User: An antibody Fv sits against a helix methionine on a bacterial protein annotated as "RNA signal recognition particle 4.5S RNA". How do they meet?

Target: MPKYVDGFVLPVPKKNLAAYFKMAKAASKVWRDHGALEYRECVGEDMKVKFGTPFPKQMNCKPSETVVFSWIVYKSRAHRDQVNAKVMKDPRIAEMCDEKNMPFDAKRMLYGGFSVAVEI

Starting Fv: VH: EVQLVQSGAEVKKPGESLKISCKGSGYWGFAGLVGWVRQMPGKGLEWMGIIYLLDDDTRYSPSFQGQVTISADKSITTAYLQWSSLKASDTAMYYCARSNPFISPNVLFLWGQGTLVTVSS VL: DIVMTQTPLSSPVTLGQPASISCRSSQSLEDDYGKNWLSWLQQRPGQPPRLLIYEAYYRASGVPDRFSGSGAGTDFTLKISRVEAEDVGVYYCMQTDEPPWTFGGGTKVEIK

Backbone model:
């Protein structure tokens, strides 16, 4: 069965990056405790590209914002659904996800599930 | 354990107002939706409407449009169903249910225990 | 509105024997990605509904593997491979392809 990936792309205000990664580190523990294989949070670094559309342009980032690219890897689609069911019920997620104190605007987040088609 | 906990049973008279609640725990964030479902005594399930928690976008079944109001207060992790003027025909069990957008959109994964509303003279 | 038709209305079954419930929709529930937006719910006597199957095929967390979903488009089936006493209740199909979301009329499973 192919591995499965949840992918995220979001603008984050640069002033909020420390708060964002503190939250992300705490969230990574919750996903790992419930069996996620990998959890990555990456900050944009080489964004002025000449081939294709740059992430900041596509995300309509302000100069004060950066792009974060994140993913979570699972054993299969079924495993991903089982993990995310448990994560939804975990009170640690509710403790971190206060709308008034979110370091990013969730309405601007891109999210989706992907089946791994090629890996080495 | 995470559950949806609904407010207790209500006994009301026609014409009275009522607001019932559905309180969640765990991931009760800005994503996903809460739905409300009616079950009249001895009958099947009827979808009343949903609220999308991110932007409070609310969608009603045509049968319930204008009859009830669905709302949420994310600061206390609570969704509401309310009537401004109850009718005897509103006597039913009312369930809330919650999606998990990180599994599948528009699927009601988690259900509350139900709130029995009785409206009689 | 999408009309959901369930058969049978009542399914008396001997313990340990299979049960099969049919759900037919008035239009296809299949989207452009090939996903079928059909759920199966169980309601035990005196209890709230419980999700069994979503997207026609996937078992929800904690649902035993004796429950399986099949079908596509307009015709769907829920199977219980070996009925147990705890499986008594009313089963509903539900579509979430197009608002208003709609349920089937229910199928009562009972032990004879």
């Amino acid at each position: 069965m192919p591995k499965y990936v949840d992918g995220f792309v979001l603008p984050v205000p640069k002033k909020n990056l420390a708060a964002y990664f503190k939250m992300a580190k705490a969230a990574s523990k919750v996903w790992r405790d419930h069996g996620a294989l990998e959890y990555r949070e990456c900050v944009g670094e080489d964004m002025k590209v000449k081939f294709g559309t740059p992430f900041p342009k596509q995300m309509n980032c302000k100069p004060s914002e950066t792009v974060v690219f994140s993913w979570i890897v699972y054993k299969s689609r079924a495993h991903r659904d089982q993990v995310n069911a448990k994560v939804m019920k975990d009170p640690r997620i509710a403790e971190m996800c206060d709308e008034k104190n979110m370091p990013f605007d969730a309405k601007r987040m891109l999210y989706g599930g992907f089946s791994v088609a090629v890996e080495i | 354990e995470v559950q949806l906990v609904q407010s207790g049973a209500e006994v009301k008279k026609p014409g009275e107002s009522l607001k019932i609640s559905c309180k969640g725990s765990g991931y009760w964030g800005f994503a996903g939706l809460v739905g409300w479902v009616r079950q009249m005594p001895g009958k099947g399930l009827e979808w009343m409407g949903i609220i999308y928690l991110l932007d409070d976008d609310t969608r009603y079944s045509p049968s319930f449009q204008g009859q009830v109001t669905i709302s949420a207060d994310k600061s206390i992790t609570t969704a509401y169903l309310q009537w401004s003027s109850l009718k005897a025909s509103d006597t039913a069990m009312y369930y809330c249910a919650r999606s998990n957008p990180f599994i599948s959109p528009n699927v009601l994964f988690l259900w509350g225990q139900g709130t029995l509303v009785t409206v009689s003279s | 509105d999408i009309v959901m038709t369930q058969t049978p209305l009542s399914s008396p079954v001997t313990l340990g024997q299979p049960a099969s419930i049919s759900c037919r929709s008035s239009q296809s529930l299949e989207d452009d990605y090939g996903k079928n937006w059909l759920s199966w719910l169980q309601q035990r006597p005196g209890q709230p509904p419980r999700l069994l199957i979503y997207e026609a095929y996937y078992r929800a967390s904690g649902v035993p593997d004796r429950f399986s979903g099949s079908g596509a488009g307009t015709d769907f089936t829920l199977k219980i491979s070996r009925v147990e006493a705890e499986d008594v209740g009313v089963y509903y199909c539900m579509q979430t392809d197009e608002p208003p979301w709609t349920f089937g009329g229910g199928t009562k499973v009972e032990i004879k």

Advisor: That methionine, target M88, touches heavy-chain Y27 and N100. Heavy-chain CDR3 lies along the same helix, and light-chain E55 forms a salt bridge with target R77. Every structure and binding outcome here is predicted, and none is measured. Numbering is sequential along each chain, and each mutant is compared with the parent, the best design so far.

User: What does heavy-chain L54Y + light-chain E55D do?

Advisor: Predicted affinity is lower. Leucine, in CDR2, touches target A106 and K107, while tyrosine keeps only K107. Aspartate preserves the salt bridge, so lost packing may be the cost, though neither replacement is isolated.

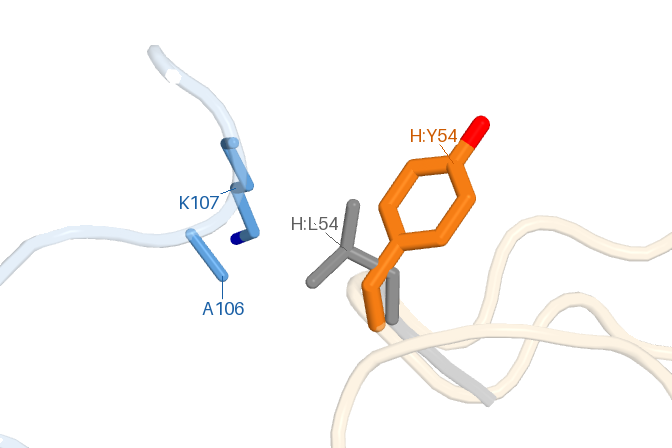
Heavy-chain L54Y near target A106 and K107, with the old side chain gray, the new orange and target residues blue. Only one of the repeated predictions is pictured each time, with dashes for its possible hydrogen bonds; the discussion ignores those that don't recur across predictions.

User: And heavy-chain P101L + I103V?

Advisor: Predicted binding is reduced. In the parent's CDR3, proline grazes target Y111, while isoleucine rests on target D81, N84 and A85 and its backbone hydrogen-bonds to R77 and R80. The mutant cannot be placed reliably; losing proline might reshape the loop.

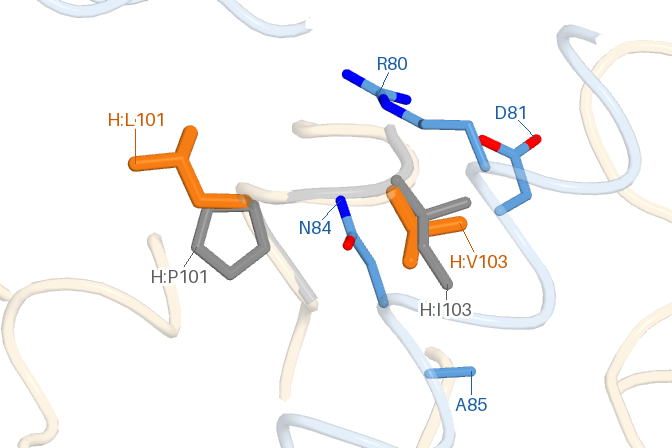
Heavy-chain P101L + I103V with target R80, D81, N84 and A85.

User: What about heavy-chain G26D + L54M + light-chain E55Y + S61R?

Advisor: This is computed to be strongly unfavorable, with no dependable pose. Glycine and serine only skim the target, but leucine supplies packing and glutamate the salt bridge to target R77. Removing that charge is one plausible cause.

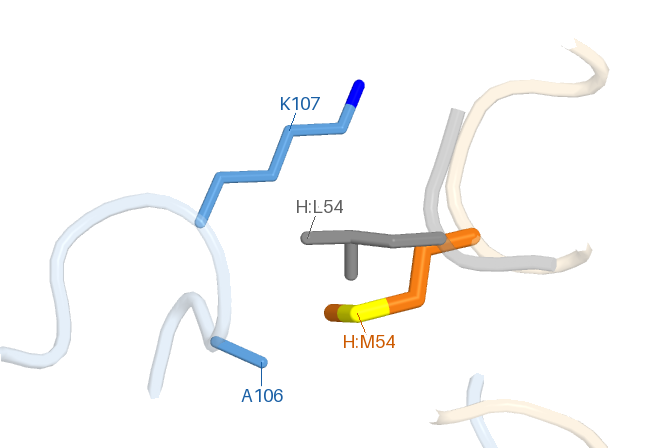
Heavy-chain L54M, overlaid on the parent's pose, beside target A106 and K107.

User: Heavy-chain R98S + S99Y?

Advisor: Predicted affinity is far lower. Both original residues scarcely reach target M88, and the mutant's placement is uncertain. They may support CDR3's shape, but the contacts do not explain the loss.

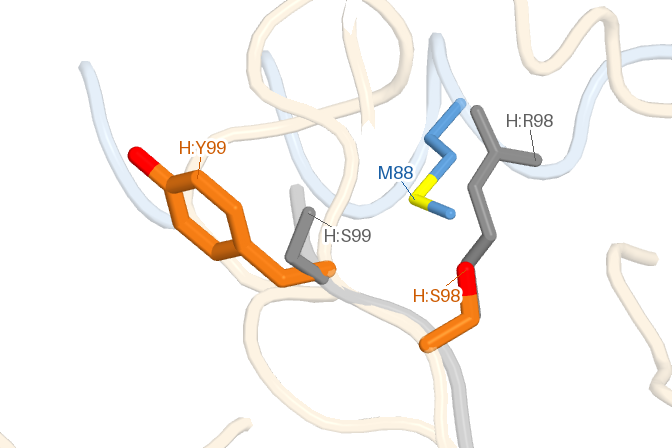
Heavy-chain R98S + S99Y, overlaid on the parent's pose, near target M88.

User: How does heavy-chain A31M + light-chain Y58R fare?

Advisor: The modelled interface improves, and this becomes the parent. Neither alanine nor methionine makes steady target contact here. Arginine, in CDR2, lies against target R77 as tyrosine does, despite their like charges. Heavy-chain F30 gains contact with target E99, which might help, but the cause is unclear.

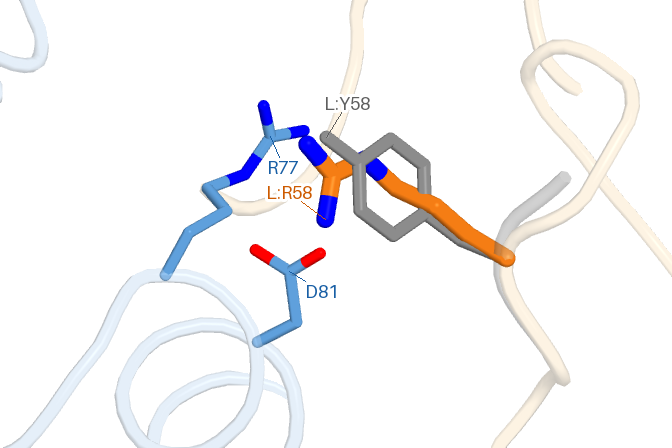
Light-chain Y58R with target R77 and D81.

User: And heavy-chain W28L + F30K?

Advisor: Predicted binding is reduced. In CDR1, leucine retains tryptophan's contact with target M88, but lysine touches only target E99, where phenylalanine also reaches M102. Lost aromatic surface may be responsible.

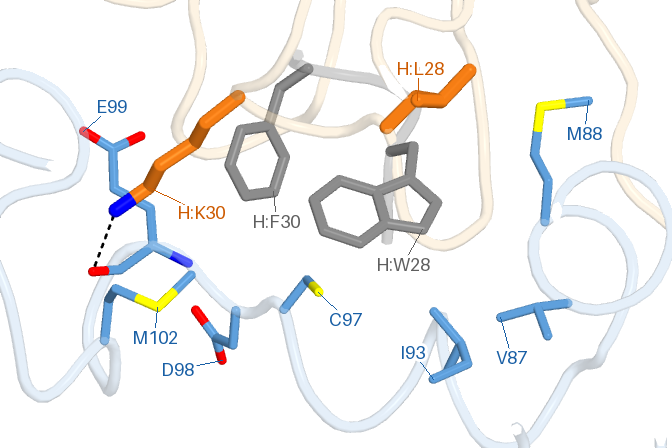
Heavy-chain W28L + F30K near target M88, E99 and M102.

User: What about heavy-chain I103V + light-chain K35N?

Advisor: Predicted affinity is higher, and both replacements carry forward. The smaller valine keeps isoleucine's packing and backbone hydrogen bonds. Lysine, in CDR1, holds a positive charge near target R77, whereas neutral asparagine makes no lasting contact, so relieved repulsion is a reasonable inference.

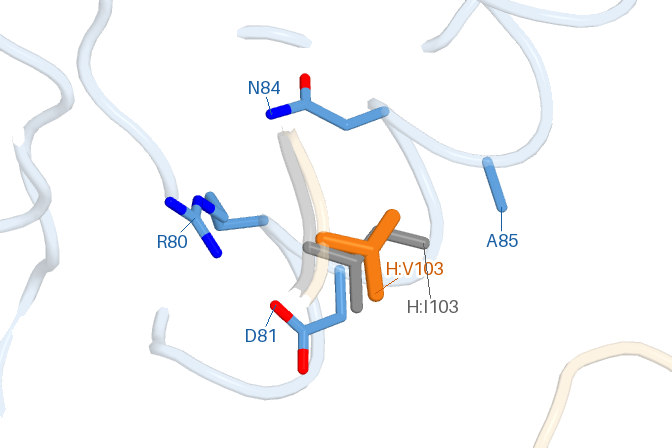
Heavy-chain I103V against target R80, D81, N84 and A85.

User: Heavy-chain L54E + N100H?

Advisor: The modelled interface deteriorates sharply. Histidine keeps asparagine's contact with target M88 and adds packing and a hydrogen bond at target N84, the bond going to its backbone. Glutamate touches target K107 but loses A106. Putting charge where leucine packs, or crowding CDR3, could outweigh the added contacts.

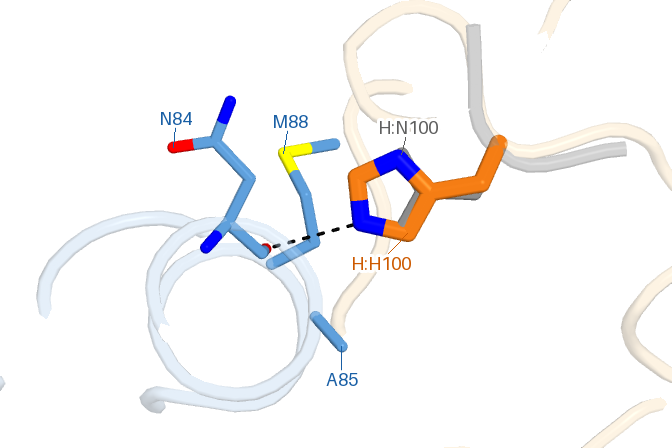
Heavy-chain N100H with target N84, A85 and M88.

User: What happens with heavy-chain Y27D + light-chain R58F?

Advisor: Predicted binding is greatly reduced, and no trustworthy pose emerges. In the parent, tyrosine covers target M88 and arginine meets target R77. A short, charged aspartate probably suits the nonpolar methionine poorly, though phenylalanine may also contribute.

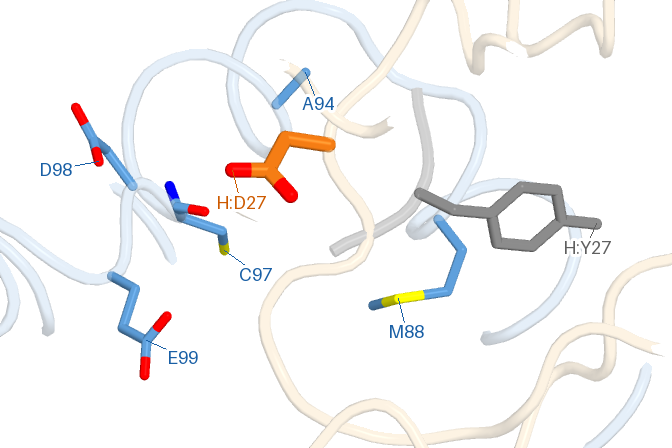
Heavy-chain Y27D, overlaid on the parent's pose, near target M88, A94 and C97.

User: And heavy-chain G26W + light-chain R58Y?

Advisor: The pair is computed to be unfavorable. Glycine only brushes target A94, while tryptophan reaches M88. Tyrosine stays against target R77 without the like charge. Both changes look helpful, so the contacts leave this result unexplained.

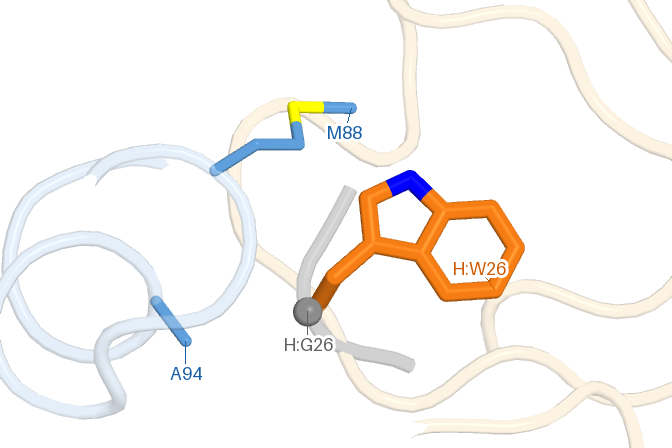
Heavy-chain G26W with target M88 and A94.

User: Heavy-chain W28L + V103L?

Advisor: Predicted affinity is much lower. Heavy-chain position 28 loses its contact with target M88. Heavy-chain position 103 keeps its packing but loses the backbone hydrogen bond to target R77, perhaps because leucine's different branching shifts the loop.

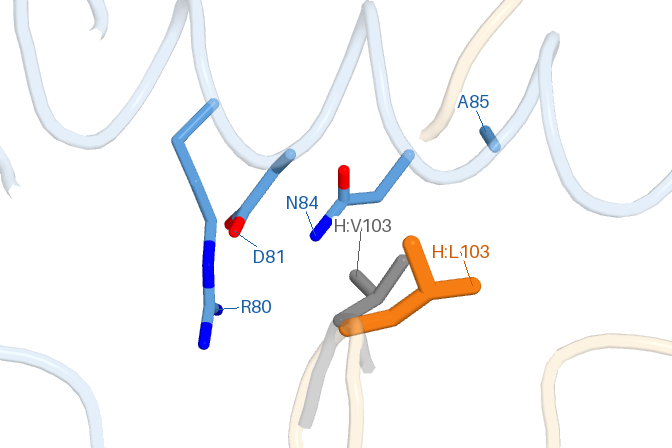
Heavy-chain V103L beside target R80, D81, N84 and A85.

User: What about heavy-chain F102S + light-chain R58E?

Advisor: This is computed to be highly unfavorable, leaving the pose unresolved. The parent's CDR3 phenylalanine nestles among target N84, M88 and Y111, a space serine probably cannot fill. Offering target R77 an opposite charge does not rescue the pair.

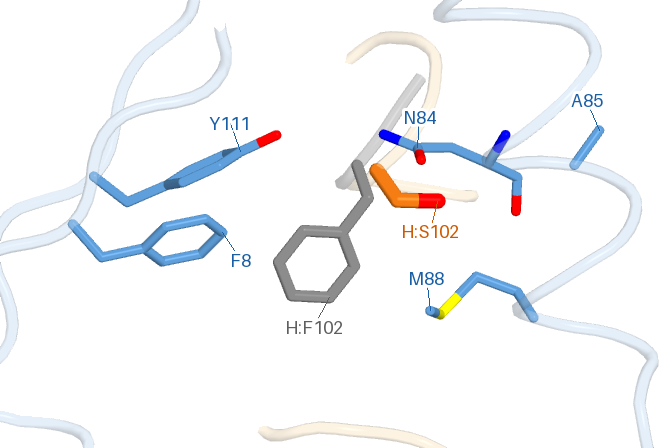
Heavy-chain F102S, overlaid on the parent's pose, among target F8, N84, M88 and Y111.

User: And heavy-chain F102Y + light-chain E55D?

Advisor: The modelled interface deteriorates greatly. Tyrosine keeps the backbone hydrogen bonds to target R80 and N84 but loses M88, and the shorter aspartate this time loses the salt bridge to target R77. Either loss could matter.

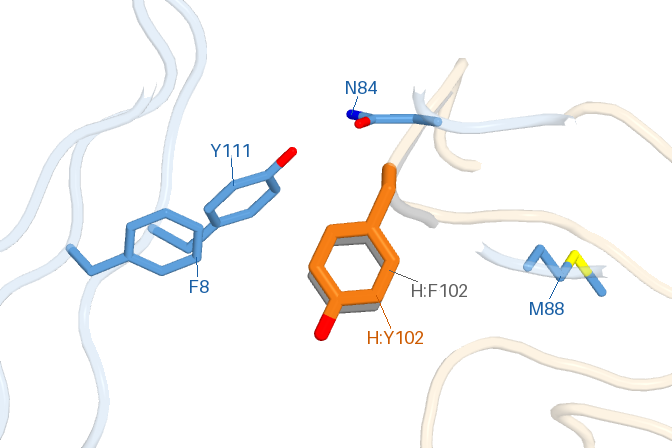
Heavy-chain F102Y among target F8, N84, M88 and Y111.

User: How about heavy-chain G29I + V34I + F109E + light-chain D97L?

Advisor: Predicted binding is improved, making this the parent. Glycine, in CDR1, hardly reaches target C97, whereas isoleucine packs against target M88. The other three positions lack steady target contact before and after, and heavy-chain F30 loses target M102. The new nonpolar contact may help, but credit belongs to the set.

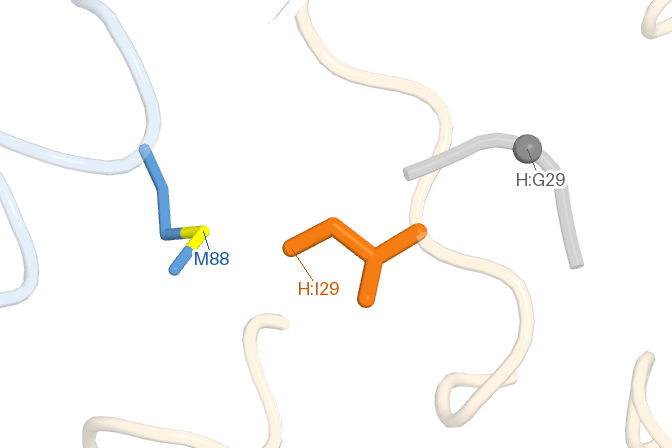
Heavy-chain G29I beside target M88.

User: Heavy-chain V103I + light-chain R58Y?

Advisor: Predicted affinity is far lower with these starting residues restored. Isoleucine keeps the backbone hydrogen bonds but stops packing against target N84, while tyrosine still touches target R77. Such modest changes do not fully explain the drop.

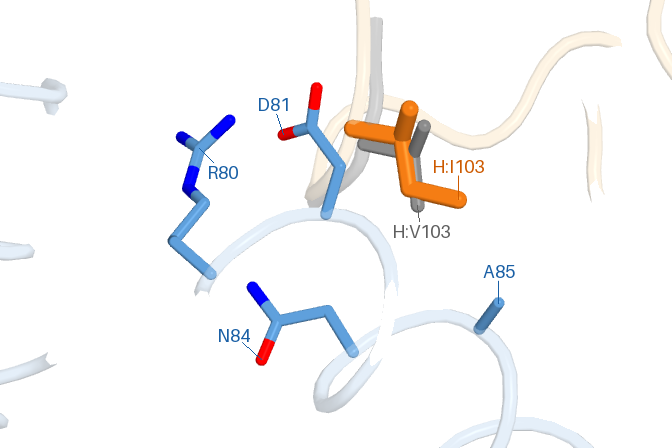
Heavy-chain V103I with target R80, D81, N84 and A85.

User: And heavy-chain N100W + P101L?

Advisor: Predicted binding is reduced. Tryptophan contacts target A85 instead of M88, and leucine, like proline, just grazes target Y111. Heavy-chain F102 and V103 lose backbone hydrogen bonds to target R80 and R77 respectively, and heavy-chain F30 loses target E99, suggesting displaced loops.

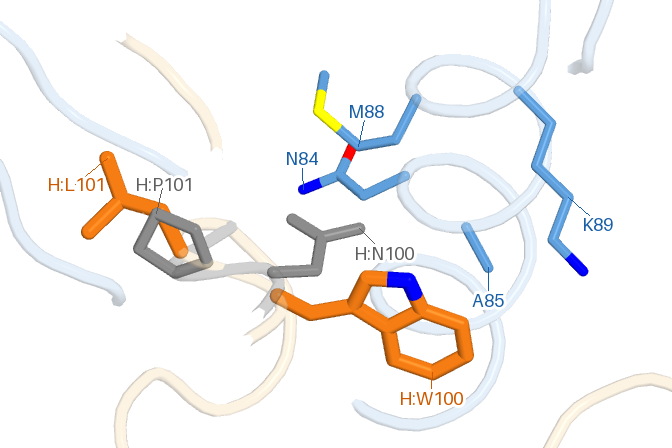
Heavy-chain N100W + P101L near target N84, A85, M88 and K89.

User: Which design comes out best?

Advisor: The one carrying heavy-chain G29I + A31M + V34I + I103V + F109E and light-chain K35N + Y58R + D97L. Its predicted affinity is far higher than the start's, and its interface is confidently modelled, with heavy-chain M31 now touching target M109.

Final Fv: VH: EVQLVQSGAEVKKPGESLKISCKGSGYWIFMGLIGWVRQMPGKGLEWMGIIYLLDDDTRYSPSFQGQVTISADKSITTAYLQWSSLKASDTAMYYCARSNPFVSPNVLELWGQGTLVTVSS VL: DIVMTQTPLSSPVTLGQPASISCRSSQSLEDDYGNNWLSWLQQRPGQPPRLLIYEAYRRASGVPDRFSGSGAGTDFTLKISRVEAEDVGVYYCMQTLEPPWTFGGGTKVEIK

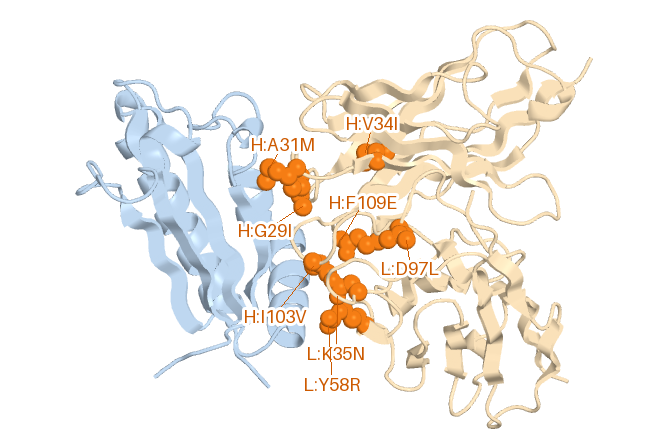
The final complex, with the target pale blue, the binder pale orange and side chains differing from the start as orange spheres.

User: What does this target want from a binder?

Advisor: The predictions favor largely nonpolar cover for target M88, from heavy-chain Y27, I29 and F102, with compact N100 alongside. They favor phenylalanine at heavy-chain 102 and small, branched valine at 103, whose backbones hydrogen-bond to target R77, R80 and N84. Heavy-chain L54 supplies aliphatic packing against target A106 and K107.

Around target R77, the favored light chain has E55 for the salt bridge, neutral N35 and, despite its charge, R58, while light-chain Y54 hydrogen-bonds to target D81.

Because the replacements come in groups, individual preferences remain inferences. The predictions argue against stripping aromatics from heavy-chain CDR1, adding bulk at heavy-chain positions 99 to 103, and shortening or neutralizing light-chain E55.